# Mutational analysis of a minibinder against a sponge CARD domain-containing protein

The target was a CARD domain-containing protein from Amphimedon queenslandica.

Target sequence: SATTAVQTGAQTGAQTGAQASPSVSTVGSSLVPATPTERRRVEVIPEVAYRVMSEYTSGIRRCGIDLHFLAEKLLEKKIINVRQKKKATDEHSGRTTDQRMDQLLDIIRGSIKKEGKVFEYILEILKDEDTILANKLYDDMINKYEQFK

Starting binder sequence: MREELDRLERLLDAFDRADLTEEEYNRAYWGLSRIFNYLYAKLKEAAARGEGEAADEAYFMRLFEQFLRISERKEKKFEAERQ

The predicted pose of the binder on its target:
């Protein structure tokens, strides 16, 4: 029974973010189109995604995502390195949380210019938060990307 | 659920009218954000049970959009006041 519990937990944890947010009334019929697999938008246009990220800097600061959590996720995806994470999470630097978030967002935008799929990782992180603010931001950023494309 | 949304509407009206310092604004913003997230979860659970009320969902969304508009206005005010 122990083996079964581990396997179920790992599978569920890895896949859950998409279902909780998009299917509730707050995003109703405007949800991401029903692709049965995970979204396969591997051809993200870097310049468009960069512009979207620039437009939504304030939204990201105010969506409730924790700076330390975001930095951990970016490190996991190798978007930042350990030194960049330490710098972004250094509460003794005299910088406010907003200032440190802005620095992290600058790094993200630079990475998007080099590799457009970093944008998809950011959207995945917002989906994993599964709060009304993060889900609204997710939808708005996708819609803005399509508008700019 | 309706009673909770009515209370939230009154909180939003007070938030809209209040002349808050930036610190007071931030506390109110995050307090309201927590309430919205709580009611969002309740609405999702009711919908999953087949007990969702379209009127409550529409009311919630109207209040959330109002919250976003009020917040944007107040943040622009603080941004403009920066020295």
């Amino acid at each position: 029974s122990a083996t079964t519990a581990v396997q179920t937990g790992a599978q569920t944890g890895a896949q859950t973010g998409a279902q909780a947010s998009p299917s509730v009334s707050t995003v109703g019929s405007s949800l991401v189109p029903a692709t049965p697999t995970e979204r396969r938008r591997v051809e993200v246009i870097p310049e468009v995604a960069y512009r979207v990220m620039s437009e939504y800097t304030s939204g990201i600061r105010r969506c409730g995502i924790d700076l330390h959590f975001l930095a951990e996720k970016l490190l996991e995806k190798k978007i930042i390195n350990v030194r960049q994470k330490k710098k972004a999470t250094d509460e003794h630097s005299g910088r406010t949380t907003d200032q440190r978030m802005d620095q992290l967002l600058d790094i993200i935008r630079g990475s998007i210019k080099k590799e457009g799929k970093v944008f998809e990782y950011i959207l995945e992180i917002l989906k994993d938060e599964d709060t009304i603010l993060a889900n609204k931001l997710y939808d708005d950023m996708i819609n803005k990307y399509e508008q700019f494309k | 659920m309706r009673e909770e949304l009515d209370r939230l509407e009154r909180l939003l009206d007070a938030f809209d009218r209040a002349d808050l310092t930036e610190e007071e604004y931030n506390r109110a913003y995050w307090g309201l954000s927590r309430i919205f997230n709580y009611l969002y979860a309740k609405l999702k659970e009711a919908a999953a049970r087949g007990e969702g009320e379209a009127a409550d969902e529409a009311y919630f969304m109207r209040l959330f959009e109002q919250f976003l508009r009020i917040s944007e206005r107040k943040e622009k005010k603080f941004e403009a006041e920066r020295q």

All structures and binding outcomes described here were computed predictions, and none was measured in the laboratory.

## The R62 contact and nearby helical positions

The first candidate carried Y29F, in binder helix 2, and was predicted to weaken binding greatly relative to the starting design. Y29 had rested against target R62 and formed a hydrogen bond to its backbone. F29 made no such bond and only grazed R62, and the binder moved on the target. Because phenylalanine lacks only the hydroxyl of tyrosine, that group probably helped hold the ring in place. The starting design remained the parent, meaning the best design so far, on which each candidate was built and against which it was judged.

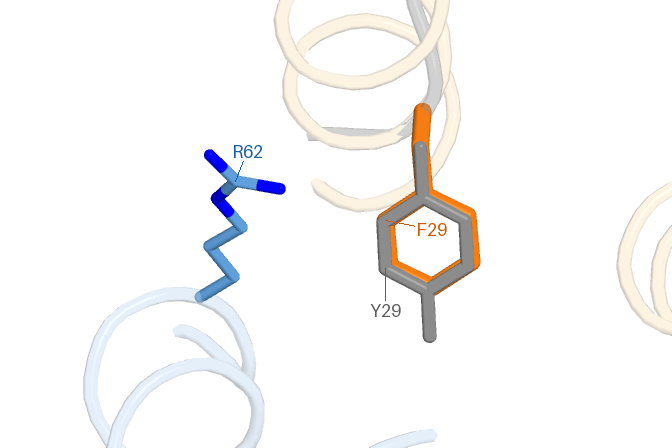
Y29F beside target R62, with the old binder laid onto the new pose, the old side chain in gray, the new one in orange and the target residue in blue. Here and below, any dashes link polar atoms that lie close in one sampled model; the text follows the consensus of the predictions, so the two can differ.

S71A, in helix 3, was predicted to weaken binding and was not kept. Neither serine nor alanine made a consistent contact with the target, yet the candidate adopted a different binding pose. Removing the hydroxyl may have acted through the binder's own structure, but the contacts offered no explanation.

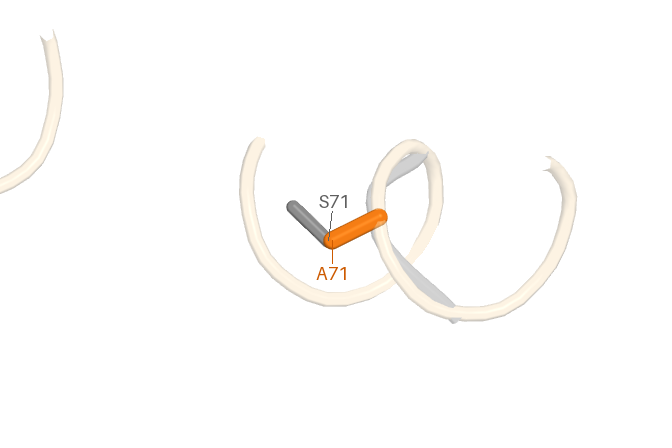
S71A, with the old binder laid onto the new pose and no target residue near enough to be drawn.

For Y25D, in helix 2, predicted binding was essentially unchanged. Y25 had only brushed target R62, and the shorter, negatively charged D25 formed no lasting contact. The binder moved somewhat, and its neighboring N26 lost a hydrogen bond to R62. Neither that bond nor the ring at position 25 therefore appeared essential. The parent was retained.

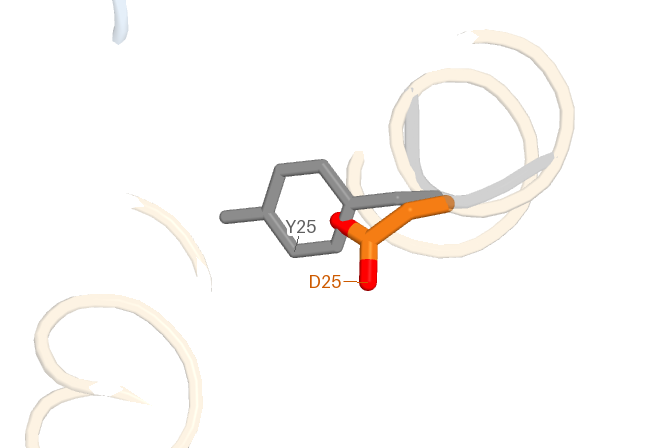
Y25D, with the old binder superimposed on the new pose and no target residue within drawing range.

## The D130–K136 patch and the binder helices facing it

Weaker binding was predicted for K44L, also in helix 2, and the mutation was dropped. K44 had formed a salt bridge with D130, which lay in a target loop. Leucine, being shorter and uncharged, could not pair with the carboxylate; L44 held no contact with the target, and the pose was displaced. This suggested that the loop was better served by a positive charge on a long side chain than by a hydrophobic one.

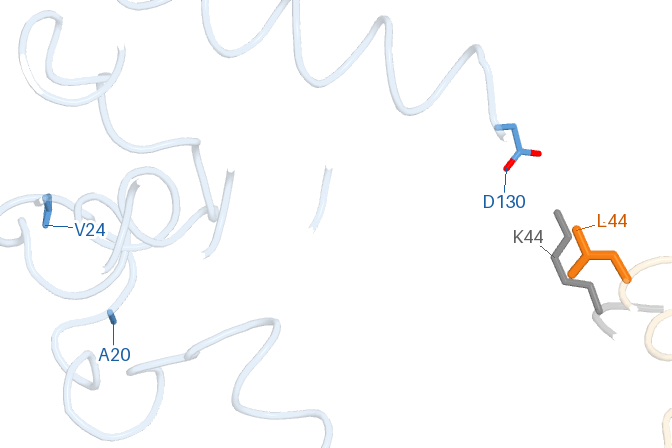
K44L with target residues A20, V24 and D130.

W30Y, in helix 2, was predicted neither to strengthen nor to weaken binding appreciably. W30 had lain against target R62 and the loop residue G64, whereas the smaller Y30 engaged neither consistently. As the binder repositioned, its Y29 lost the hydrogen bond to the R62 backbone, while its N37 gained one to the backbone of target L133. The gain at one end of the interface may have offset the losses at the other. The parent kept its tryptophan.

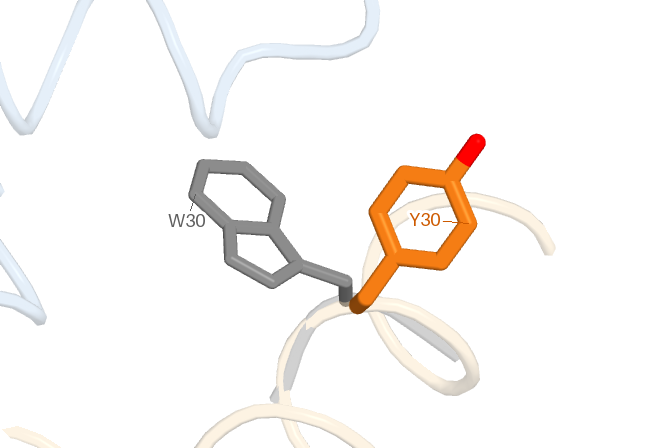
W30Y, with the old binder laid onto the new pose and no target residue close enough to appear.

The helix 3 mutation F64M was predicted to weaken binding severely. Binder F64 had nestled against I132, L133 and K136, all in a target helix. M64 still reached I132 and L133 but no longer K136, and the binder's placement changed. Methionine is hydrophobic too, so the loss probably reflected shape: a broad, rigid ring could cover both branched side chains and the hydrocarbon stem of the lysine in a way that a thin, flexible chain could not. The candidate was set aside.

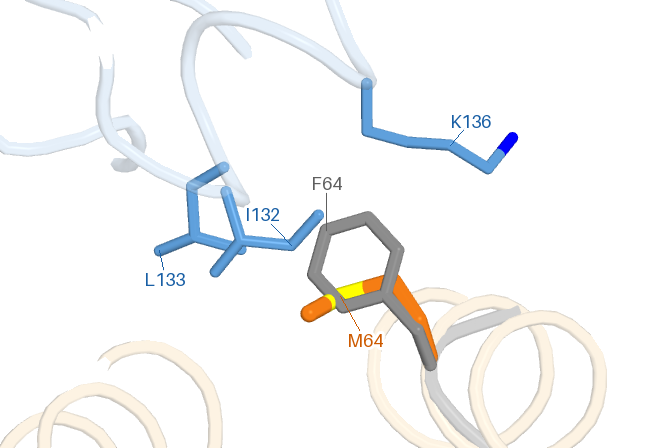
F64M with target residues I132, L133 and K136, the old binder being overlaid on the new pose.

A46K, in helix 2, was predicted to strengthen binding. Neither A46 nor K46 was in regular contact with the target, although the pose moved. The added positive charge might have influenced the binder's own helices or its longer-range electrostatics, but no direct interaction accounted for the gain. This candidate became the parent.

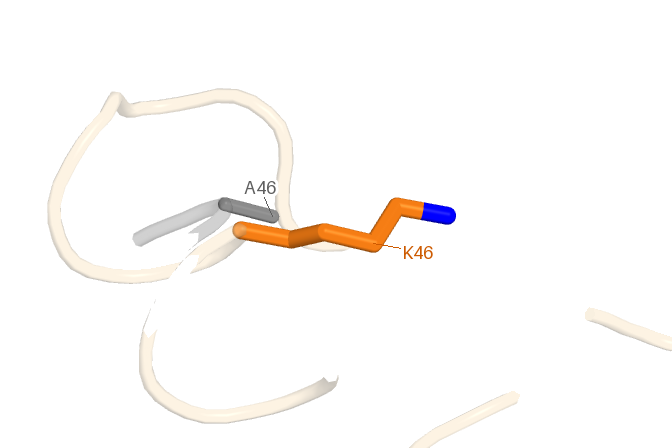
A46K, with no target residue near enough to be drawn.

Added to that parent, N37Q in helix 2 was predicted to strengthen binding. Like N37, Q37 sat against target T131 and formed a hydrogen bond to the backbone of I132. The binder adjusted its position, and its K44 gave up a hydrogen bond to the D130 backbone, though the salt bridge to D130 persisted. Glutamine carries the same neutral amide on a chain one methylene longer, which may have let it reach the same partners with better geometry. The candidate, now carrying A46K and N37Q, became the parent.

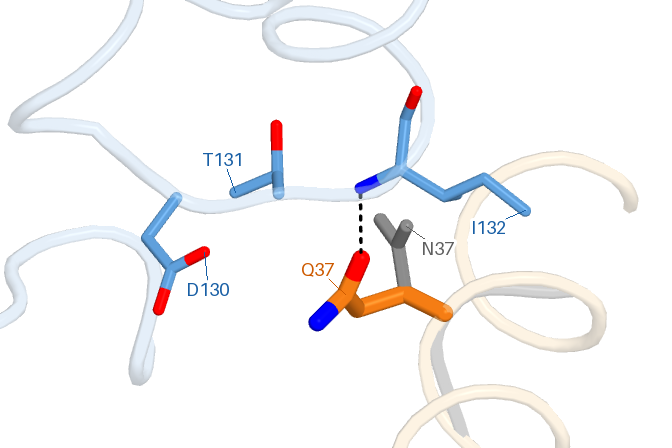
N37Q with target residues D130, T131 and I132, the old binder being laid onto the new pose.

## The aromatic residues at R62 and positions outside the interface

Y29F, tested in this new background, was predicted to weaken binding, though less sharply than before. This time F29 stayed against target R62, but the hydrogen bond to the R62 backbone was again absent and the binder again moved. The retained ring contact may have softened the loss. Both tests pointed to the hydroxyl as useful, even though the earlier W30Y candidate had tolerated losing this bond while gaining another. Y29 was kept.

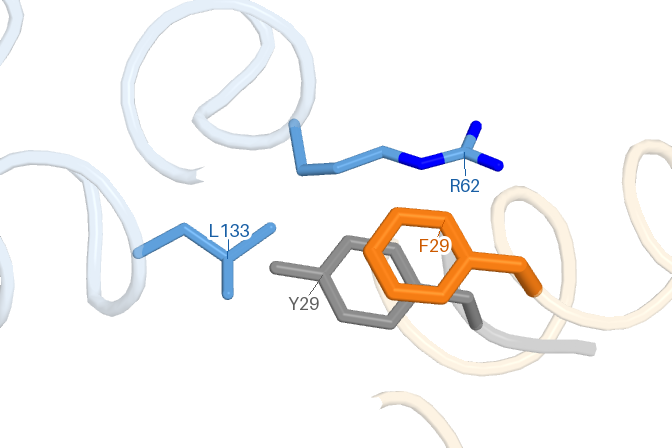
Y29F with target residues R62 and L133.

A large weakening of binding was predicted for W30A. The contacts of W30 with target R62 and G64 disappeared, A30 supplied none of its own, and the binder docked in a different way. Tyrosine had lost the same contacts without a predicted penalty, so their loss alone did not explain the result. A bulky aromatic side chain may have been needed to maintain the shape of this binder face, although the two mutations were made on different parents. The parent was unchanged.

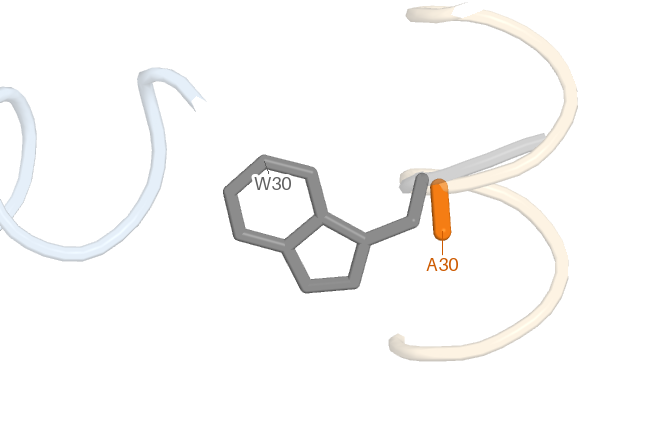
W30A, with the old binder superimposed on the new pose and no target residue close enough to be shown.

L12V, in helix 1, left predicted binding about level with the parent. Neither leucine nor valine engaged the target, and the pose shifted without a clear consequence. The smaller, branched hydrophobic residue appeared to be tolerated away from the interface, but it brought no advantage and was not adopted.

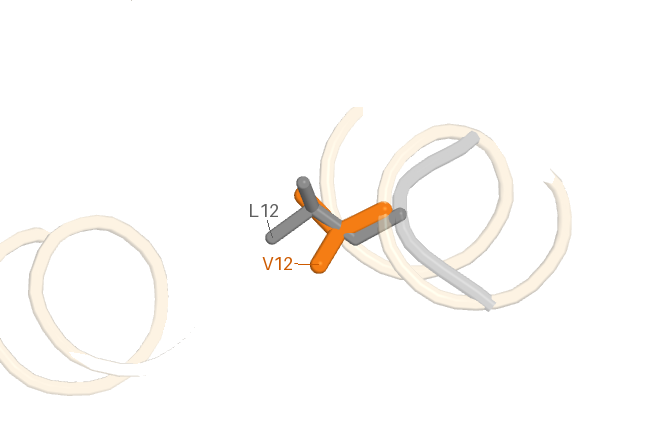
L12V, with the old binder laid onto the new pose and no target residue within drawing range.

The candidate with R27I, in helix 2, was predicted to bind about as well as the parent. R27 had made no persistent contact with the target, and I27 made none either, despite some movement of the binder. Exchanging a positive charge for a hydrophobic group probably mattered little because this position had no partner on the target. R27 stayed in the parent.

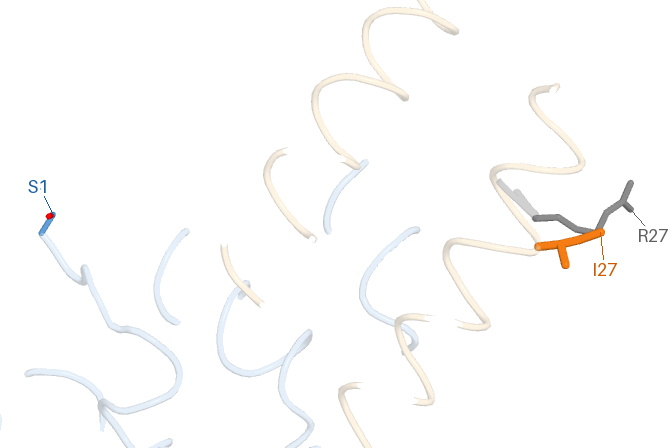
R27I with target residue S1.

## The T131–I132 backbone and the edges of the interface

S33D, in helix 2, was predicted to weaken binding substantially. S33 had made only glancing contact with target L133. D33 lay against T131 and I132 and formed a hydrogen bond to the I132 backbone, but it did so in a different binding pose. One plausible cause was the cost of placing a carboxylate beside hydrophobic residues and near the negatively charged target D130. Additional contacts at the mutated position thus did not amount to a better predicted interface, and the mutation was discarded.

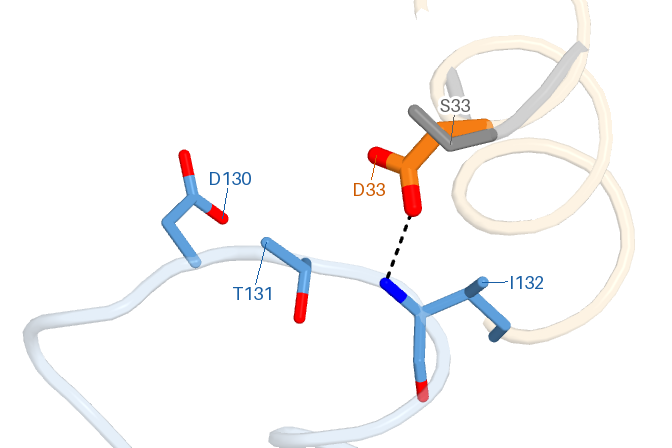
S33D with target residues D130, T131 and I132, the old binder being overlaid on the new pose.

No appreciable change in binding was predicted for E75L, in helix 3. E75 had both leaned against target R62 and formed a salt bridge with it. L75 preserved the side-chain contact without the charge pairing, and the binder's position changed somewhat. Leucine may have compensated through nonpolar contact with the arginine's long side chain, or the salt bridge may have contributed little. This contrasted with K44L, in which both the salt bridge and the contact were lost. The parent retained E75.

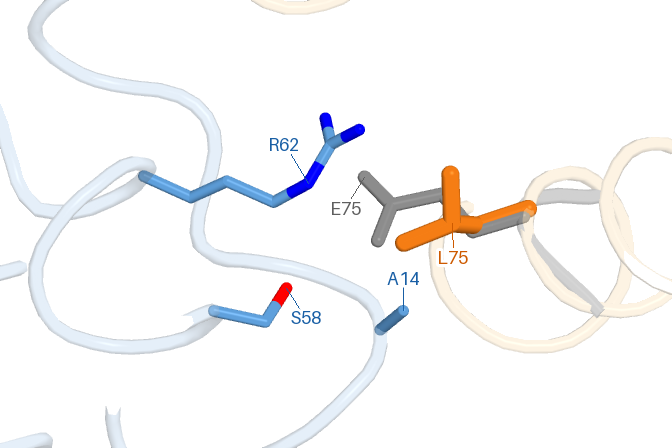
E75L with target residues A14, S58 and R62.

R27E reversed the charge at position 27 and was predicted to leave binding much the same. Where R27 had lacked a stable partner, E27 lightly touched T3, near the target's N terminus, and the binder took up a different pose. Together with R27I, this suggested that the position had no strong preference for a positive, negative or hydrophobic side chain. The mutation was not carried forward.

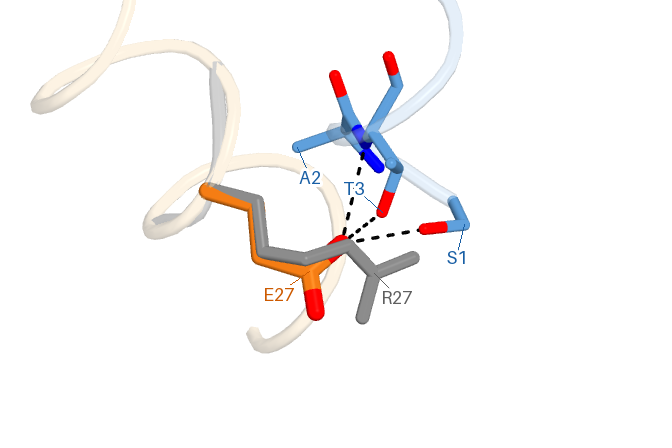
R27E with target residues S1, A2 and T3, the old binder being laid onto the new pose.

Y40P, in helix 2, was predicted to weaken binding drastically. In the parent, Y40 had rested against target I132. With proline, the binder could not be placed reliably on the target, so no new contacts could be assigned. Proline removes the aromatic ring and also lacks the backbone NH needed for helical hydrogen bonding, so it may have distorted the helix that carried Q37 and K44. These two effects could not be separated, and the candidate was rejected.

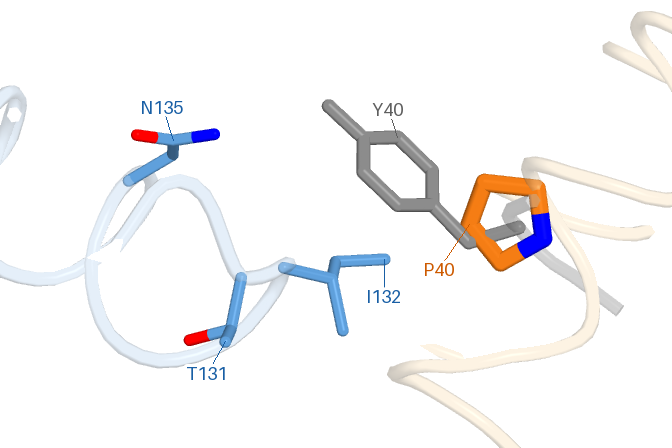
Y40P with target residues T131, I132 and N135, the variant being laid onto the parent's pose.

## The complex as a whole

The best design carried N37Q and A46K. It was predicted to bind far more strongly than the starting design, and its interface was modelled with confidence.

Final binder sequence: MREELDRLERLLDAFDRADLTEEEYNRAYWGLSRIFQYLYAKLKEKAARGEGEAADEAYFMRLFEQFLRISERKEKKFEAERQ

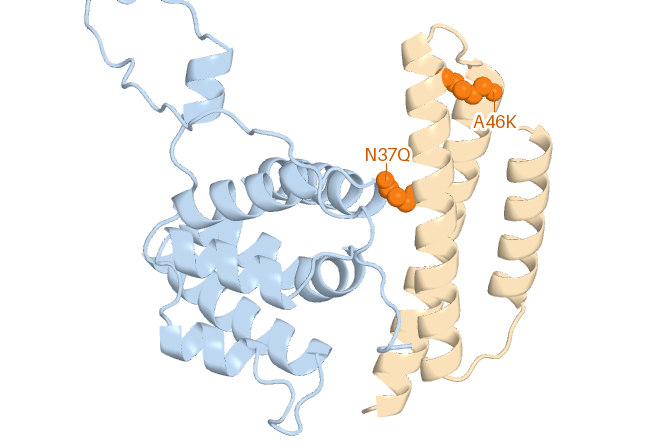
The whole final complex, with the target in pale blue, the binder in pale orange and the side chains that differ from the starting design as orange spheres.

The predictions favored a binder that used helices 2 and 3 to span two target patches. At target R62 and G64, they favored tyrosine at binder position 29, able to bond to the R62 backbone, and a large aromatic residue at position 30, where tyrosine was tolerated and alanine was not. Binder N26 and E75 also contacted R62, but their polar interactions appeared dispensable in the candidates that lost them.

At target D130–K136, the predictions favored lysine at binder position 44 to pair with D130, and glutamine over asparagine at position 37 to meet T131 and the I132 backbone. Phenylalanine was preferred to methionine at position 64 for covering I132, L133 and K136. Binder Y40 and F60 added aromatic contact with I132, and L68 lay against K136, although F60 and L68 were never mutated.

Lysine at binder position 46 and serine at position 71 were each preferred to alanine for reasons the contacts did not reveal, while positions 12, 25 and 27 tolerated the mutations tried. The predictions argued against aspartate at position 33, proline at position 40, and removing either the hydroxyl of Y29 or the charge of K44.